The surface that this minibinder covers on YafO, a toxin from Pasteurellaceae, is made largely of loops, with helices and a strand alongside. It offers aliphatic and aromatic side chains mixed with some polar ones.

Target sequence: MPAKFTFLPILTNIPYIDRLAVGLALHHDTGKYPDFLGHSGGFEQNAKASDSQLHKIHIALYQNDWTLRTWQKRSGYTRTCDNFVIYVRHFFFDDCFQIIDILTPDAHKTLDSRISHYIELAEQFHALNQQEMSVIDFYTSSHQISKTITLTR

Starting binder, 67 residues: MTLKEAAKALLEEYKKAGLPPERIFFAQIAIYLTLKRKFPGKTYKEIGEMIEEVLEENPELKEYYGQ

Backbone model:
């Protein structure tokens, strides 16, 4: 099923948050990587975070990120940097995802201190029922924004 | 330092860097996140309004901000 992405209301006024949502939907639907996204993963070393369906993926944000040896000229599967998008997949509506944070800078150092908060946010998303989910504006890979996103391997 | 002063300084820093046009979109995200960290009592809406004010007063910066 096509992935549907929304984001926490607090993130609404971040510019291009809708482009990030469409980029994530493209990544999930195609397995390819928008040129601004990199290596993805779960929280396999934290059972509560993993059970809460939390996911993370690298994102290039700052000028230096694009020129890192771990990023430049790399496939999406291998690109890394020190920023994450944190998002959650709904337990029951498993095509529905929510962006909950853009963790930066020093994401690898700071992640562990944030995990309990991210689990709380994930549980709030899981608590939404079908009626509550039905009024959420979701973005998909079919959105017109997708025409502006360069996919890479 | 005020939000306005920080916003102008950060925009001028990005002008000096000369990012390719295709990466300017993420410069905007990075600017918002940096300002939010420095001024946690401000909303992203207030940050965006201040950036627009700085750009109106300094139109030469618009090219480097993706406008």
């Amino acid at each position: 099923m096509p992935a549907k992405f929304t984001f926490l209301p607090i993130l609404t006024n971040i510019p291009y948050i809708d482009r990030l949502a469409v980029g994530l939907a493209l990544h999930h639907d195609t397995g390819k990587y928008p040129d601004f996204l990199g290596h993805s993963g779960g929280f396999e070393q934290n059972a509560k975070a993993s059970d809460s369906q939390l996911h993370k993926i690298h994102i290039a944000l700052y000028q230096n990120d694009w020129t890192l040896r771990t990023w430049q000229k790399r496939s999406g599967y291998t690109r890394t940097c020190d920023n994450f998008v944190i998002y959650v997949r709904h337990f029951f509506f498993d095509d529905c995802f929510q962006i909950i944070d853009i963790l930066t800078p020093d994401a690898h150092k700071t992640l562990d201190s944030r995990i309990s908060h991210y689990i709380e946010l994930a549980e709030q998303f899981h608590a939404l029922n079908q009626q509550e989910m039905s009024v959420i504006d979701f973005y998909t890979s079919s959105h017109q924004i997708s025409k502006t996103i360069t996919l890479t391997r | 330092m005020t939000l306005k002063e920080a916003a102008k300084a950060l925009l001028e820093e990005y002008k000096k860097a000369g990012l390719p046009p295709e990466r300017i979109f993420f410069a905007q995200i990075a600017i918002y996140l940096t300002l939010k960290r420095k001024f946690p009592g401000k909303t992203y809406k207030e940050i965006g309004e201040m950036i627009e004010e700085v750009l109106e007063e300094n139109p030469e910066l618009k090219e480097y901000y993706g406008q």

The binder's second helix lies across this surface, flanked by contacts from its first helix, the connecting loop and its third helix. All structures and binding effects here are computed predictions, and none has been measured. Each round edits the parent sequence, meaning the best binder so far, and is compared with it.

Round 1 combines F26R and K45E. The binder's Phe26, in helix 2, packs against the target's Phe36 and Trp66, while Lys45, in helix 3, only grazes the target's Asn13. Predicted binding is greatly weakened relative to the parent sequence, and the variant finds no reliable placement. A charge between aromatic rings may be costly, though the charge reversal at 45 could also contribute.

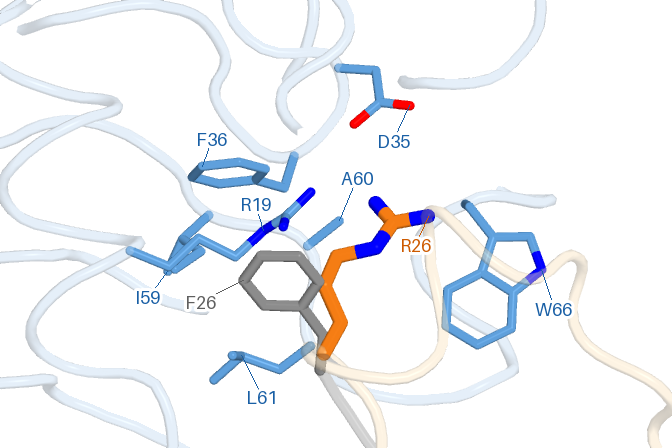
F26R near the target's Phe36, Leu61 and Trp66, with the old side chain gray, the new one orange and target residues blue. Here and below, any dashes link polar atoms that lie close in one sampled model; the discussion ignores those that don't recur across predictions.

Round 2 tries E13R in helix 1, where the binder's Glu13 has no consistent contact with the target. Binding with E13R is predicted to worsen, and the position of the binder becomes uncertain. The contacts do not explain this loss.

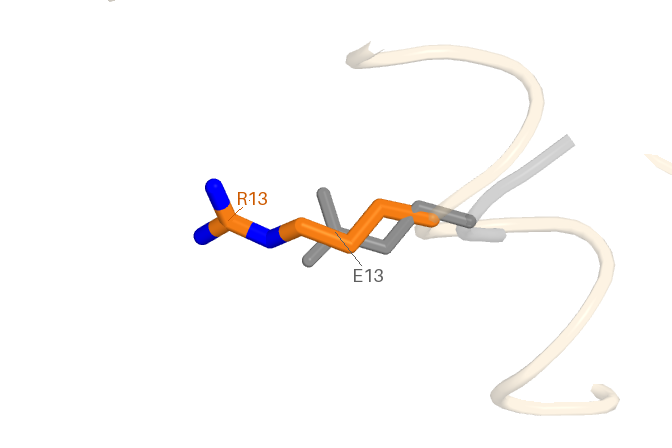
E13R, with no target residue close enough to be drawn.

Round 3 pairs A17E with F26L. The binder's Ala17, in helix 1, rests against the target's Gln63, and Phe26 sits against its Phe36 and Trp66. In the prediction, the pair far outperforms the parent sequence, and both edits are carried forward. Glu17 still meets Gln63. Leu26 keeps both aromatic partners and adds the target's Leu61, while the binder's Phe25 now reaches Phe36. A smaller, branched hydrophobic side chain may let the helix settle more snugly, but neither edit is tested alone.

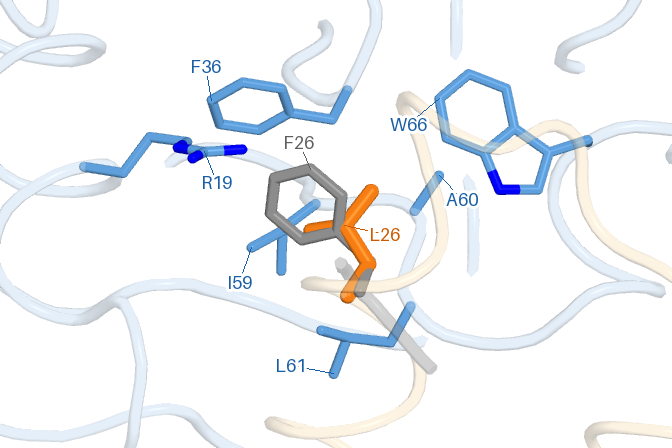
F26L among the target's Phe36, Leu61 and Trp66.

Round 4 makes L33D. The binder's Leu33, in helix 2, packs against the target's Ile102 and Thr104. As far as predicted binding goes, the edit is highly detrimental, leaving no well-defined complex. Aspartate probably pays heavily for shedding water from its charge beside the nonpolar Ile102.

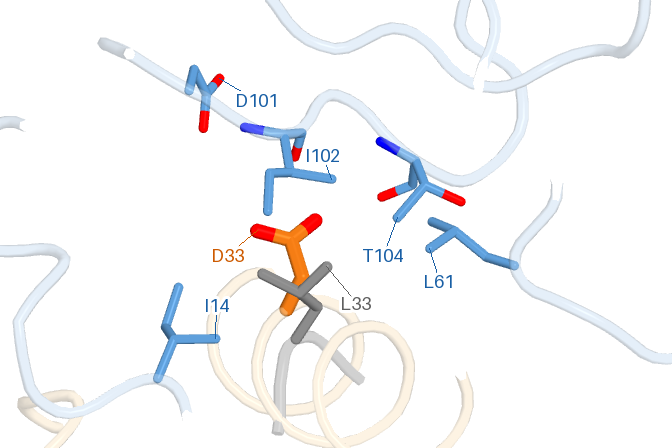
L33D beside the target's Ile102 and Thr104.

Round 5 brings together I29Y and K45R. The binder's Ile29, midway along helix 2, touches the target's Ile14 and Leu61, and Lys45 brushes its Asn13. Swapped into the parent sequence, these edits severely impair modelled binding, and no convincing arrangement emerges. Tyrosine may be too bulky for the space between those aliphatic side chains, although a share for K45R cannot be excluded.

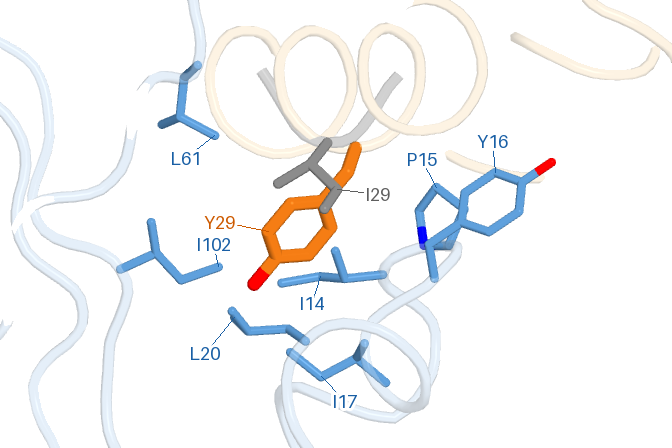
I29Y, laid onto the earlier design's pose, near the target's Ile14, Tyr16, Leu20 and Leu61.

Round 6 tests Y32W, again with K45R. The binder's Tyr32, in helix 2, lies on the target's Ile14 and Pro15, and Lys45 is at the fringe of its Asn13. The computed result is a large loss of binding. Trp32 keeps both contacts and adds Asn13, which Arg45 only skims and the binder's Tyr44 no longer packs against. The larger ring may crowd out its neighbour, but the two edits cannot be separated.

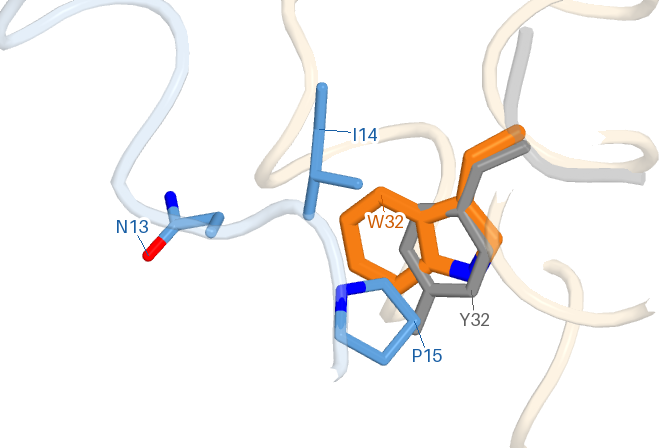
Y32W against the target's Asn13, Ile14 and Pro15.

Round 7 combines Y14I and L33N. The binder's Tyr14, in helix 1, leans on the target's Tyr62, and Leu33 on its Ile102 and Thr104. Predicted binding is about unchanged, and the parent sequence stays. The binder's Ile14 has no lasting contact, Asn33 retains only Ile102, and Arg37 leaves the target's Pro105. In exchange, the binder's Ile29 reaches Ile102, and its Thr34 hydrogen bonds to Tyr62 and packs on Pro105. These gains may offset the losses, and a neutral amide at 33 seems easier to accommodate than aspartate's charge.

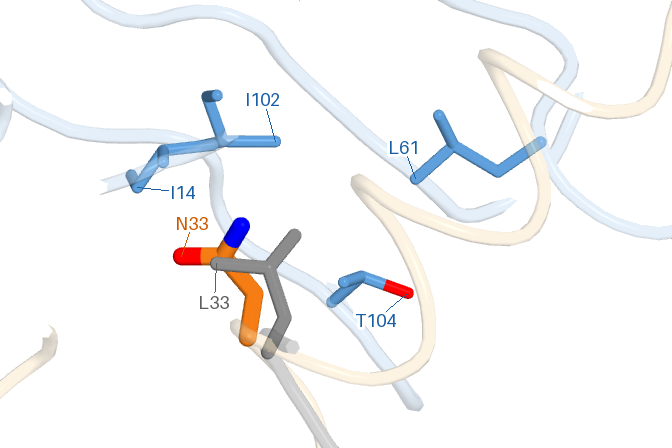
L33N near the target's Leu61, Ile102 and Thr104.

Round 8 makes Y32R, replacing the binder ring that covers the target's Ile14 and Pro15. Binding is expected to worsen. Arg32 keeps Pro15 but loses Ile14, which suggests that a flexible, charged chain covers this nonpolar stretch of loop less well than tyrosine does.

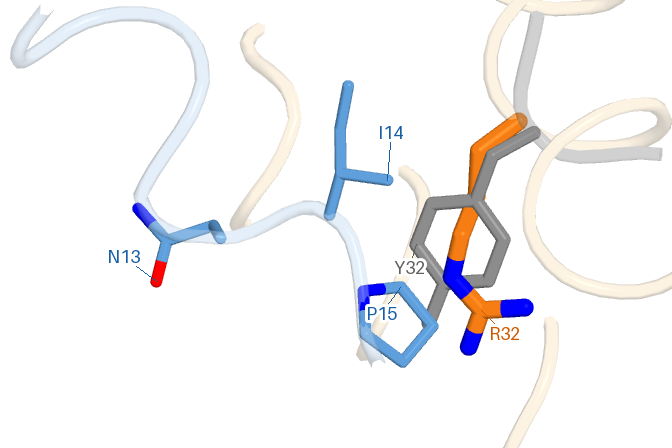
Y32R beside the target's Asn13, Ile14 and Pro15.

Round 9 tries Y44I. The binder's Tyr44, in helix 3, packs against the target's Asn13 and Ile14. The variant is predicted to fall far short of the parent sequence. Ile44 touches only Asn13. It plausibly gives up the packing on Ile14 with nothing in return, since its side chain cannot form hydrogen bonds.

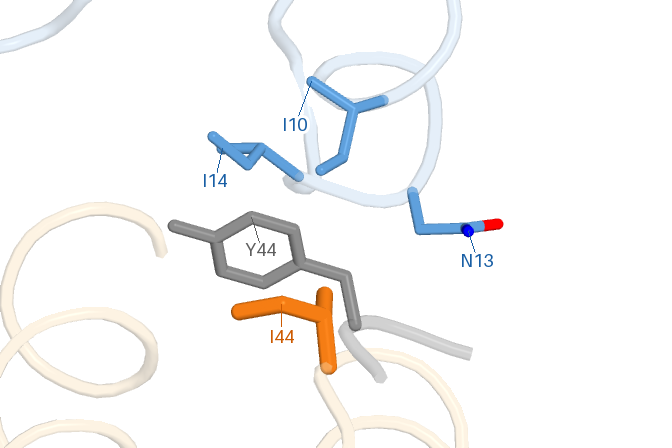
Y44I near the target's Ile10, Asn13 and Ile14.

Round 10 pairs F25L with A27D, both in helix 2. The binder's Phe25 contacts the target's Tyr16, Arg19 and Phe36, whereas Ala27 hardly reaches its Leu61. For modelled binding, the combination is very harmful, and no dependable bound structure results. Leucine may fail to span the ring's partners, aspartate may put a charge too close to Leu61, or both.

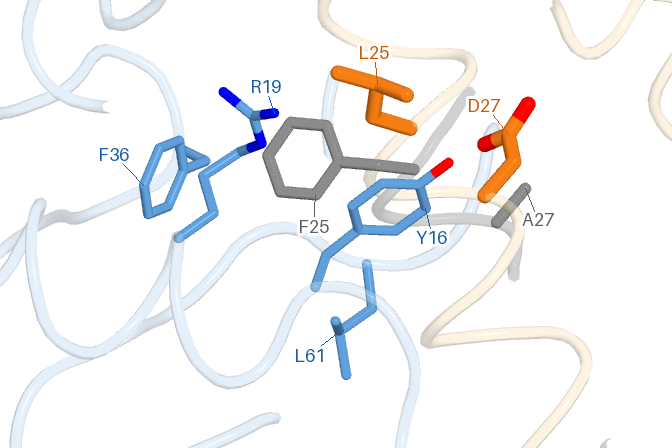
F25L and A27D with the target's Tyr16, Arg19, Phe36 and Leu61.

Round 11 applies I29V and Y32E. The binder's Ile29 sits against the target's Ile14 and Leu61, and Tyr32 against its Ile14 and Pro15. Introduced into the parent sequence, the edits sharply reduce predicted binding, and the binder cannot be placed with confidence. Both remove nonpolar surface around the target's Ile14, and one adds a charge, so either could be responsible.

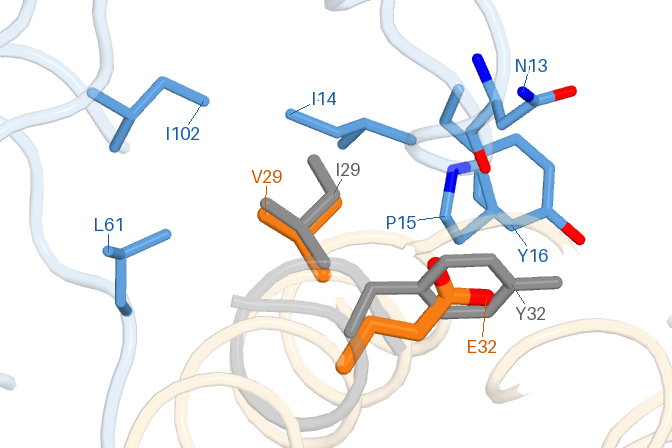
I29V and Y32E near the target's Ile14, Pro15 and Leu61.

Round 12 combines L26H and A30F in helix 2. The binder's Leu26 nestles among the target's Phe36, Leu61 and Trp66, and Ala30 lies against its Tyr62. The prediction is a heavy loss, with no settled binding position. Histidine may be too polar for that hydrophobic cluster, and phenylalanine too large for a gap that a methyl group bridges. Their separate effects are unknown.

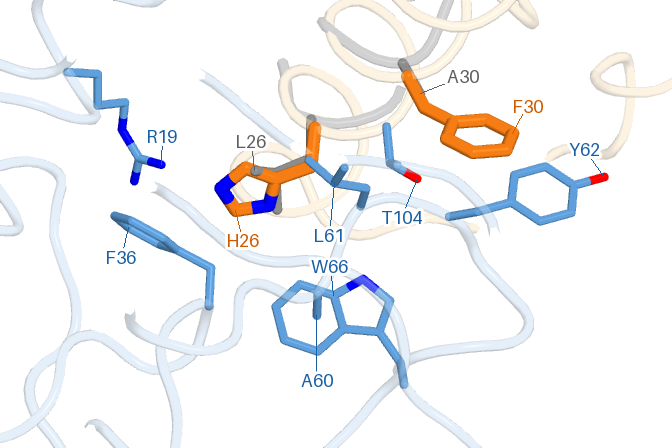
L26H and A30F among the target's Phe36, Leu61, Tyr62 and Trp66.

Round 13 brings in L19Y and Y44N. The binder's Leu19, in the loop between helices 1 and 2, touches the target's Gln63, and Tyr44 packs on its Asn13 and Ile14. Predicted binding is improved, and both edits enter the parent sequence.

Tyr19 packs against the target's Tyr62 and Gln63 and hydrogen bonds to the backbone of Leu61 and Gln63. The binder's Gly18 backbone also bonds to Gln63, as Glu17 loses its packing there. Asn44 stays against the target's Asn13 and hydrogen bonds to the Ile10 backbone, while the binder's Tyr32 gains Asn13. Polar anchors at both ends of the interface may explain the gain, though neither edit can claim it alone. Unlike isoleucine, asparagine offers a hydrogen bond in place of the lost packing.

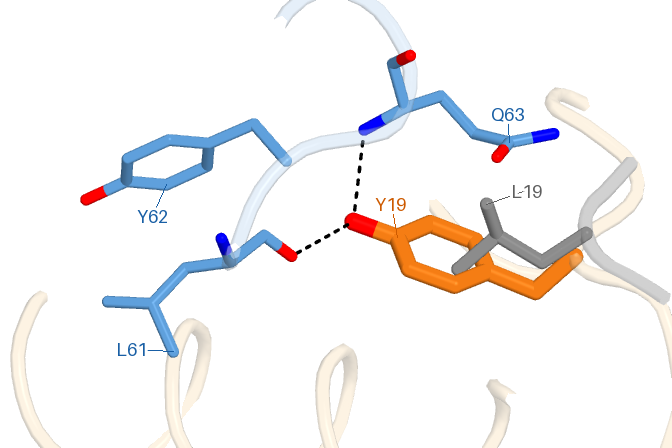
L19Y beside the target's Leu61, Tyr62 and Gln63.

Round 14 makes Y32H. The binder's Tyr32 now touches the target's Asn13, Ile14 and Pro15. Binding with this edit is computed to improve, and it is carried forward. His32 holds Ile14 and Pro15 while releasing Asn13. The binder's Gln28 gains a hydrogen bond to the target's Tyr16, and its Ile29 trades the target's Ile14 for Tyr16 and Leu20. A compact ring seems to preserve the cover that arginine loses while letting helix 2 seat better.

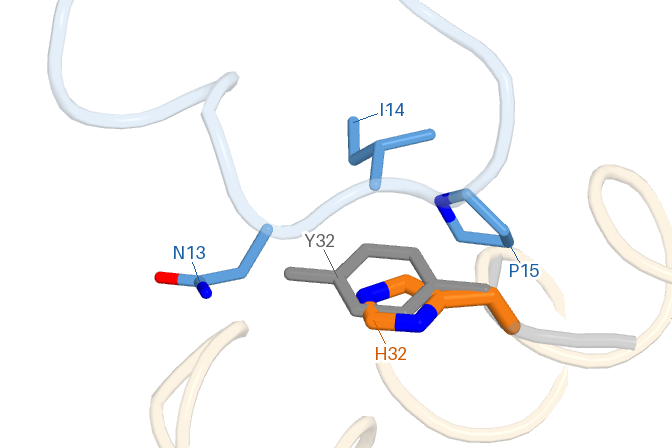
Y32H against the target's Asn13, Ile14 and Pro15.

Round 15 tries E17L, where the binder's Glu17 makes only glancing contact with the target's Gln63. In predicted binding, the variant roughly matches the parent sequence, which is retained. Leu17 is just as marginal against Gln63, so this edge position probably contributes little in the present arrangement.

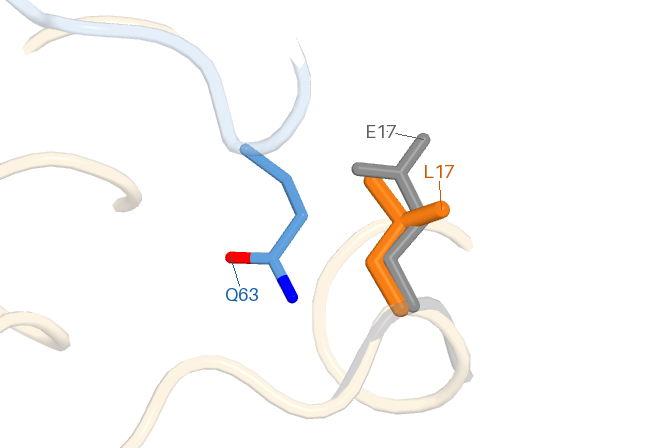
E17L near the target's Gln63.

Round 16 pairs H32F with N44D. The binder's His32 rests on the target's Ile14 and Pro15, and Asn44 hydrogen bonds to its Ile10 backbone. Where predicted binding is concerned, the pair is detrimental. Phe32 keeps both contacts and adds Asn13, but Asp44 only brushes Ile10 and Asn13, and the binder's Lys45 loses its packing on Asn13. Aspartate lacks the amide that can donate to a backbone carbonyl, which likely explains the missing bond, though the larger ring at 32 may also cost something.

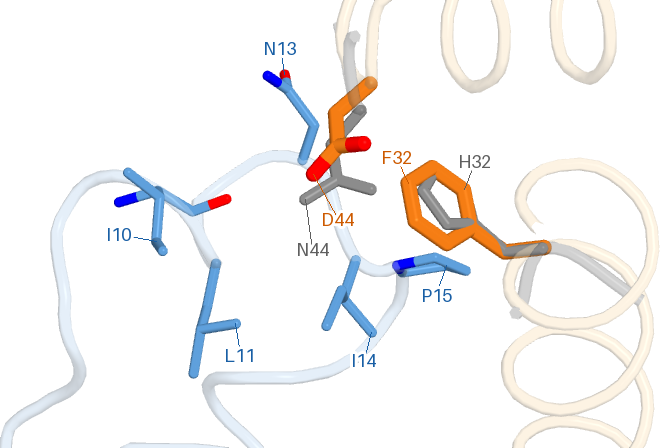
H32F and N44D near the target's Ile10, Asn13, Ile14 and Pro15.

The best design overall is the one from round 14, carrying A17E, L19Y, F26L, Y32H and Y44N. It has a confidently modelled interface and is predicted to bind far better than the starting binder.

Final sequence: MTLKEAAKALLEEYKKEGYPPERIFLAQIAIHLTLKRKFPGKTNKEIGEMIEEVLEENPELKEYYGQ

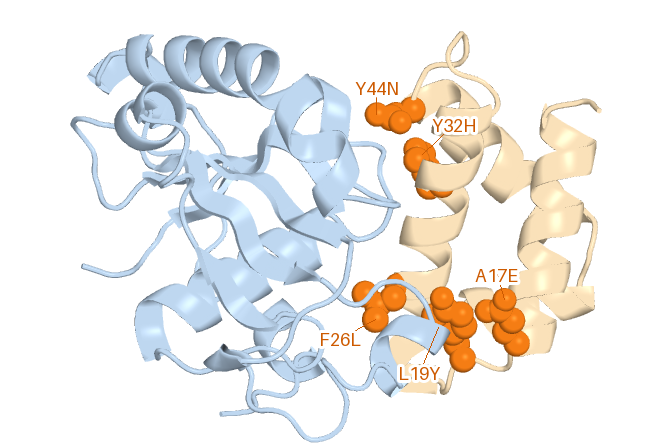
The whole final complex, with the target pale blue, the binder pale orange and the side chains that differ from the start as orange spheres.

For this target, the predictions favor a hydrophobic face on binder helix 2. Phe25 meets the target's Tyr16, Arg19 and Phe36; Leu26 fits among Phe36, Leu61 and Trp66; Ile29 covers Tyr16, Leu20 and Leu61; and a small Ala30 sits against Tyr62. These preferences come from paired edits and are individually less certain. Binder position 32 does best with a compact histidine ring over the target's Ile14 and Pro15, and position 33 with an uncharged side chain beside Ile102.

Around that core, the predictions favor hydrogen bonds to the target's backbone, from binder Tyr19 to Leu61 and Gln63 and from binder Asn44 to Ile10. Position 17 appears tolerant. On the binder, they argue against aspartate at 33, arginine at 13 or 32, and isoleucine at 44. More tentatively, they discourage polar or charged residues at 26 and 27, shrinking 25 or 29, bulky rings at 29 or 30, tryptophan or glutamate at 32, and aspartate at 44.